# Mutating a minibinder against a CtsR family regulator

The target was a CtsR family transcriptional regulator from Clostridia.

Target sequence: MIGDHHSEGNEEVKSISDRIEEAILGLIEEQDGSCQIVRNVMAAEMRVTPSQITYVLSTRFTYEQGFLVESRRGGSGFVRIKRIPYSDVTEYLMQLVRSMPDSLTQHDVYILVSGMKNDEIVSERIARIFFSVLSDRSLFRLANPLRDEVRSDIFKTILTSLAAQGGAL

Starting binder: DLSERLRRRIERYRKNRGKPVSYAELIELFADLFEELIEEVEDGGDDDEIDEAIQEFLDLQQELLDELEEERRRRRRQ

The predicted pose of the binder on its target:
């Protein structure tokens, strides 16, 4: 032992993914529950590839783990990561399911999804998917009352599945 | 890509059942496909890729809605 760095006993070697995750979590804490990164810049700073950052985002910062990840159009590699502010997303979603009527209009979906967005349960991009998929335009092949009944059944089923992914019940 | 992944999922589901799907099974398939679309958005594709994936999903949704309406009509004739 030369003693250059002294007490260098049994240190655990962190994976590249662990280092990236820790860096992102630190930024989120510093910025009160969210952060913005540029993948190419972060990759250069950490001496990793942008693909390694994308992999960490897709596997360790998922909706199931309590995070919303948004990328912006424009090609900058800009990514926003937010911690979902509810401590029990599963209970939030199951409350919606339990209270949801068996028939939903397009406007009913607009109100419910806008509330989920305002509560930061879903991102703007995910909210747009709900609006598109459950719209009168997308369901036009079904006539009422079936259209509104199908809209409710699909929405309940999606929310129930998301609740199961978001944590233990 | 997303369209091919969704088409494979639909084909696998039908093959495993070996018959026209029920109303409940169609609703579950819609939810499964929606979850795959959410995963594509979370994987950080650019906006053009995501818009295209949404459109491909909506195209497949129309096919499933046709099956749902046909299944409901068959049930009512009984």

All structures and effects on binding described here were computed, and none has been tested at the bench.

Step 1. With E28→Q/R76→A, predicted binding improved. Binder position 28, in helix 2, only grazed target T157 as either residue, and position 76, in helix 3, had no lasting contact before or after. Elsewhere, binder I38 lost its packing against target L162, and binder D47 its salt bridge to target R125. The contacts did not explain the gain. Both mutations were kept in what became the current lead.

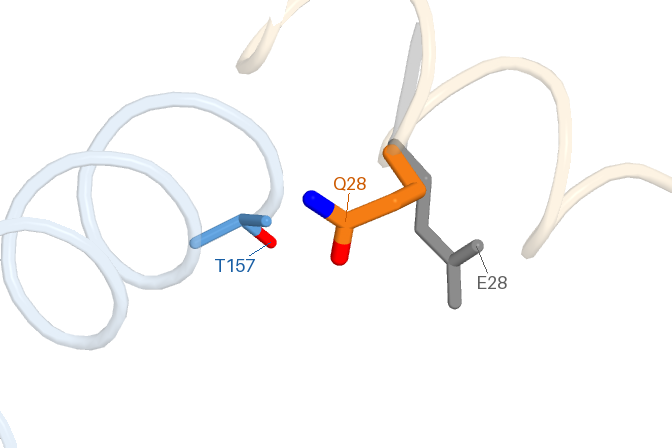
E28→Q beside target T157, with the old side chain in gray, the new one in orange and the target's residues in blue. Here and below, any dashes link polar atoms that lie close in one sampled model; the text follows the consensus of the predictions, so the two can differ.

Step 2. On making V41→A/E42→Q in helix 2, predicted binding went down. V41 had rested against target R125 and I129, whereas alanine offered only a backbone hydrogen bond to R125. Q42 packed against target I126, which the glutamate had merely brushed, and hydrogen-bonded to the backbone of target F67. Losing the valine's nonpolar cover may have outweighed these additions, though the two mutations were not separated.

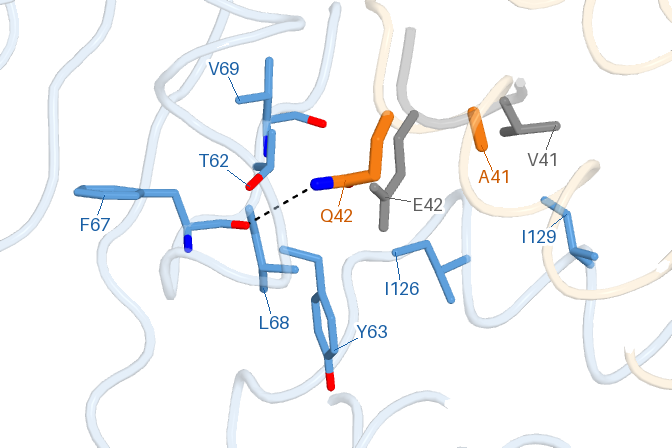
V41→A/E42→Q near target F67, I126 and I129, with the old binder overlaid on the new pose.

Step 3. Modelled binding with L65→Y worsened sharply. This helix 3 position lay against target L139 and L142 as either leucine or tyrosine, so no lost partner accounted for the drop. My inference was that the two target leucines suited a compact aliphatic neighbor better than a longer side chain with a polar tip.

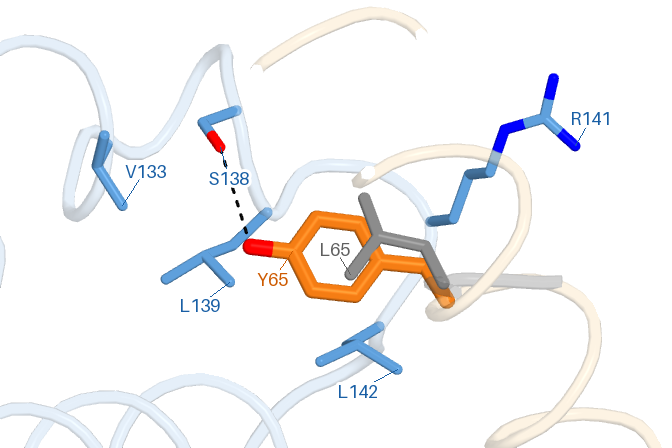
L65→Y among target S138, L139, R141 and L142, with the old binder overlaid on the new pose.

Step 4. Binding to the target under G45→Y/Q62→W was predicted to be impaired. Loop position 45 kept its backbone hydrogen bond to target R125. In helix 3, Q62 had hydrogen-bonded to target R141 and the backbone of S138; the tryptophan left R141 and engaged R137 and S138. Farther away, binder Y23 gave up target V150 and D153, including its hydrogen bond, for L142 and L146. The added bulk may have shifted the binder out of a better fit.

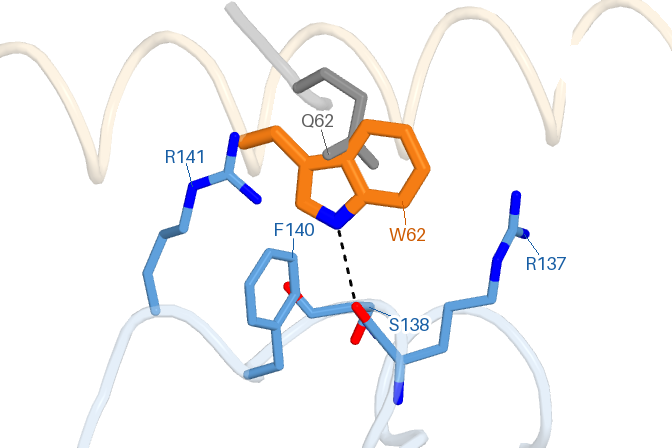
Q62→W near target R137, S138 and R141, with the old binder overlaid on the new pose.

Step 5. Introduced into the current lead, D47→I/L58→A produced a large loss in computed binding. Both sites were in helix 3. D47 had formed a salt bridge with target R128, which isoleucine hardly reached, and L58 had packed against target V133, which alanine no longer held. A charge pair and a hydrophobic contact disappeared together, and either could have mattered.

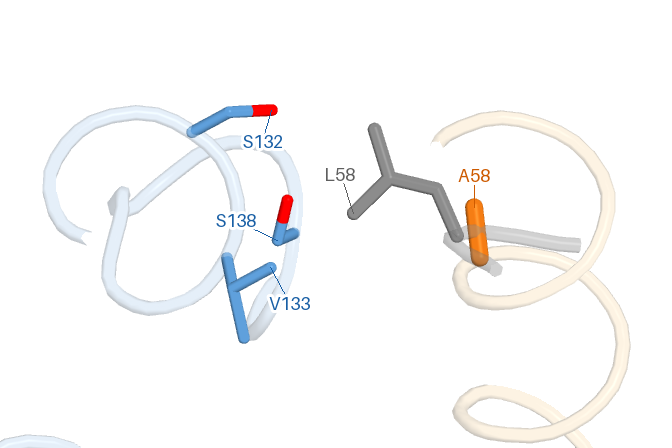
L58→A near target S132, V133 and S138.

Step 6. For the binder carrying G44→A, association with the target was predicted to be more favorable than for the current lead. The glycine, in the loop between helices 2 and 3, had only skimmed target R125. Alanine made a backbone hydrogen bond to it, while binder G45 lost its own, and binder I54 came off target I129. Since the hydrogen bond had essentially moved by one residue, a less flexible loop seemed a plausible source of the gain. A44 was carried forward.

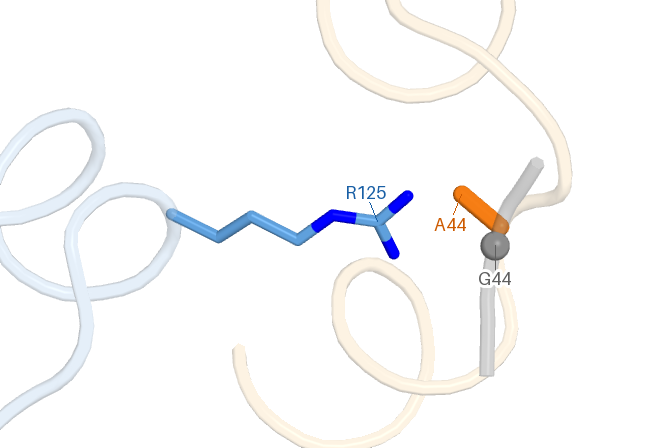
G44→A next to target R125.

Step 7. As for A44→D/G45→N, predicted binding suffered. D44 lost the backbone hydrogen bond to target R125, and N45 remained as marginal as the glycine had been. Binder D51 also lost its salt bridge to target R128, and binder I27 its contact with target T157. An acid near arginines might look attractive, but this one found no partner, and the pair probably disturbed the loop's geometry.

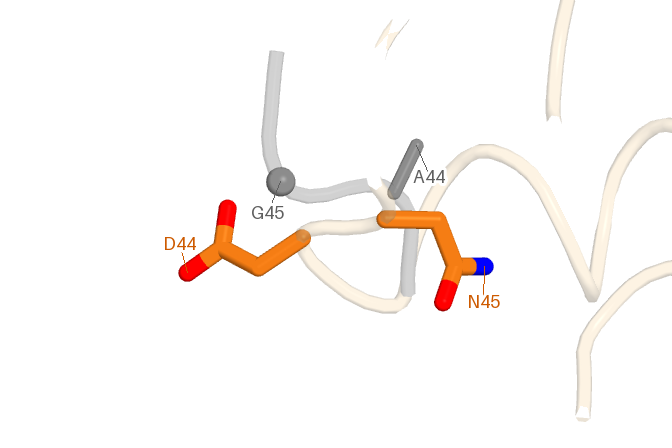
A44→D/G45→N, with the old binder overlaid on the new pose and no target residue near enough to draw.

Step 8. With F34→P, computed binding fell steeply. From the middle of helix 2, the phenylalanine had spanned target I129, F130, V133 and I158; proline retained only V133 and I158. Binder F30 and L58 also lost V133. Proline both removes the aromatic ring and interrupts a helix's hydrogen bonding, so poorer filling and a distorted backbone probably both contributed.

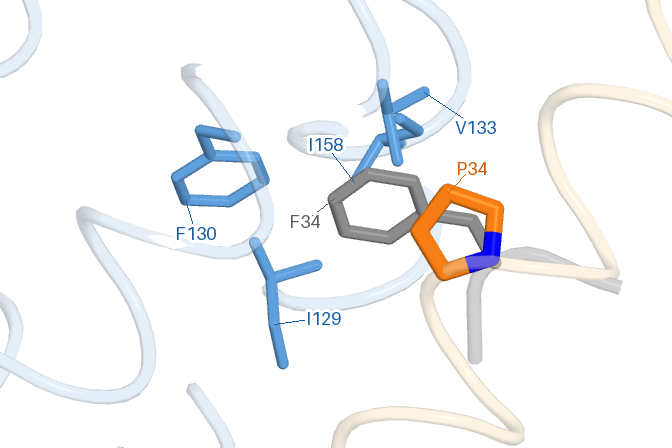
F34→P against target I129, F130, V133 and I158.

Step 9. Predicted binding with I50→V/D66→V held about level. In helix 3, V50 still packed against target R125, and V66 replaced the aspartate's salt bridge to target R141 with simple packing. That salt bridge appeared dispensable, at least in this combination, perhaps because arginine also offers a nonpolar stem to lean on. Neither mutation was kept.

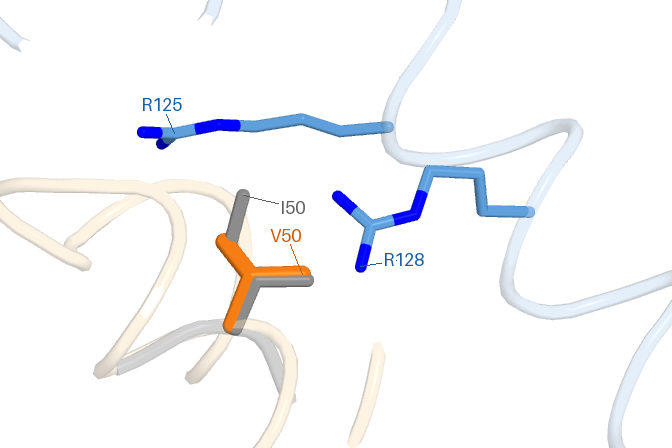
I50→V beside target R125 and R128, with the old binder overlaid on the new pose.

Step 10. Under G45→Q, modelled binding was essentially preserved. Like glycine, glutamine made only glancing contact with target R125, suggesting that this loop side chain had little to do at the interface. Elsewhere, binder L68 gained packing against target V150, while binder R72 lost its salt bridge to target E149. The current lead kept G45.

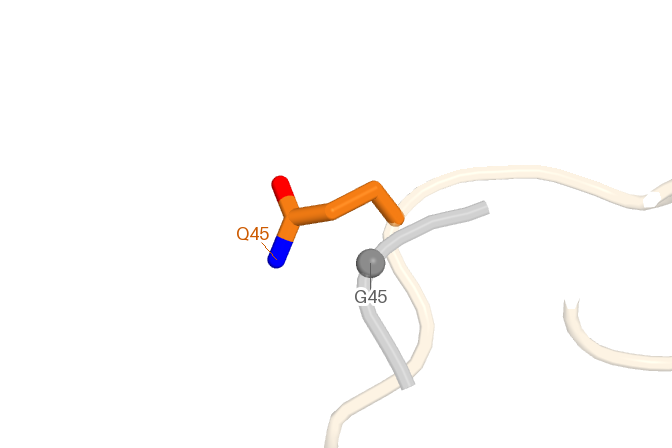
G45→Q, with no target residue near enough to draw.

Step 11. Placed in the current lead, Y23→I/V41→E caused a large drop in predicted binding. In helix 2, Y23 had packed against target V150 and D153 and hydrogen-bonded to D153; isoleucine, shorter and without a hydroxyl, only brushed L146 and V150. E41 gained a salt bridge to target R125 and packing against I126, but left I129. The new charge pair apparently could not make up for these losses. As in step 2, replacing V41 cost the I129 contact, although again a second mutation clouded the blame.

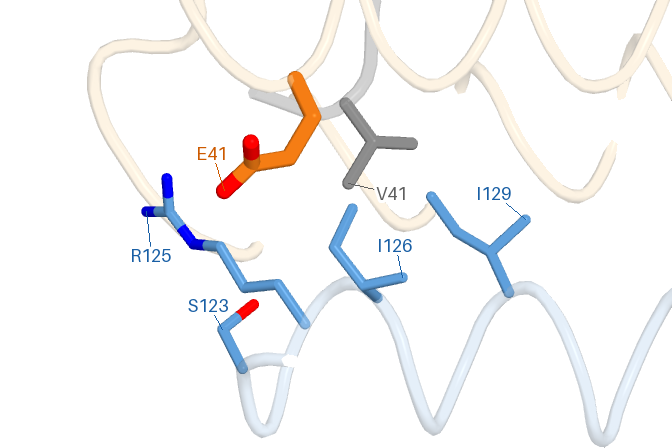
V41→E near target R125, I126 and I129.

Step 12. For the binder carrying Q61→N/L65→K, predicted association was strongly disfavored relative to the current lead. Q61, in helix 3, had reached the backbone of target V133 with a hydrogen bond; asparagine, one methylene shorter, made no stable contact. K65 left target L139 and L142 to hydrogen-bond with S138, while binder Q62 lost its bond to that residue's backbone. Together with step 3, this suggested that position 65 was best served by a compact hydrophobe.

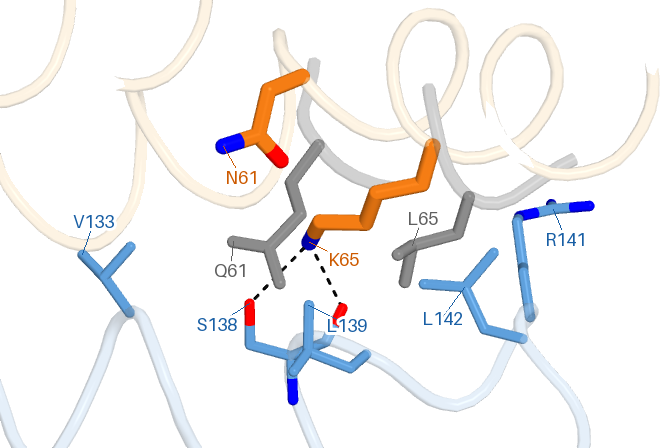
Q61→N/L65→K near target V133, S138, L139 and L142.

Step 13. In the case of I38→V/F57→I, computed binding suffered badly. V38, in helix 2, kept target I126 but lost L169. I57, in helix 3, lost the phenylalanine's contact with target V133, and binder F30 came away from V133 too. Both replacements were hydrophobic but smaller, so the surface probably needed side chains with enough reach as well as the right chemistry.

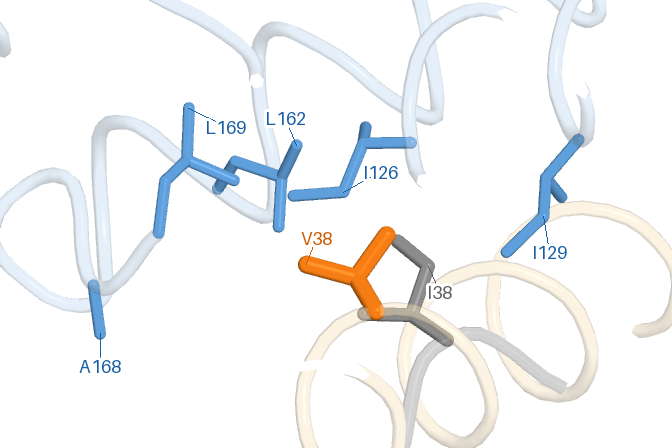
I38→V near target I126, L162 and L169.

Step 14. With V41→D/Q61→Y, predicted binding dropped a long way. V41 had engaged target R125 and I129, and Q61 the backbone of target V133. The mutant could not be placed on the target with confidence, so its contacts could not be interpreted. A charge beside I129 and a bulky ring in place of the glutamine were both plausible liabilities.

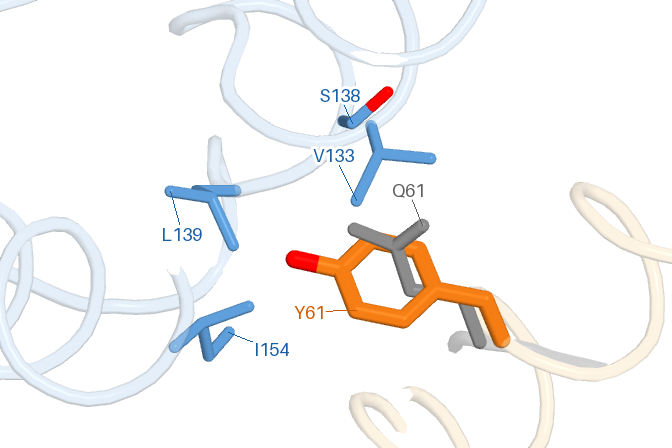
Q61→Y near target V133, S138 and L139.

Step 15. Modelled binding with S22→T/I27→L improved. Loop position 22 had no persistent target contact as either residue, and L27, in helix 2, met the same target D153, I154 and T157 as isoleucine had. Elsewhere, binder E35 gained packing against target L162, binder I54 regained target I129 and binder R72 formed a salt bridge to target D153, while binder Y23 lost target V150. Leucine's different branching and greater helix preference may have seated the helix better, but T22 could also have contributed. Both mutations were kept.

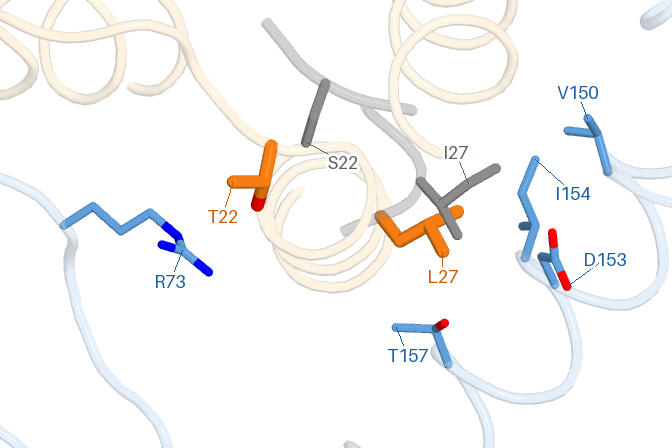
S22→T/I27→L, shown with target V150, D153, I154 and T157.

The best design overall carried S22→T/I27→L/E28→Q/G44→A/R76→A. It had a confidently modelled interface and was predicted to bind far better than the starting binder.

Final binder: DLSERLRRRIERYRKNRGKPVTYAELLQLFADLFEELIEEVEDAGDDDEIDEAIQEFLDLQQELLDELEEERRRRARQ

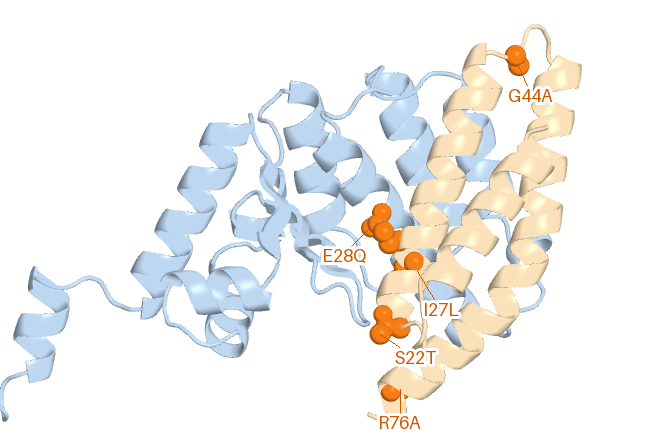
The final complex, with the target in pale blue, the binder in pale orange and the side chains that differ from the start as orange spheres.

For this target, the predictions favored well-filled hydrophobic contacts along two binder helices. Binder F34 covered target I129, F130, V133 and I158, supported by aliphatic L27, I38 and V41. In helix 3, F57 and L58 met target V133, and L65 met target L139.

Around that core, the favored design held polar groups of suitable reach: binder Y23 to target D153, binder Q61 and Q62 to the backbones of target V133 and S138, and binder D47 and D51 to target R128. Much of the support for individual positions came from paired mutations or from contacts alone. In the loop, alanine was preferred to glycine at binder position 44, while positions 45, 50 and 66 tolerated some change.

The predictions argued against proline at 34, tyrosine at 65, smaller side chains in the hydrophobic core, and trading packing at 41 or 65 for a charge. The computed gains all came from modest changes that left the core residues hydrophobic and undiminished in size.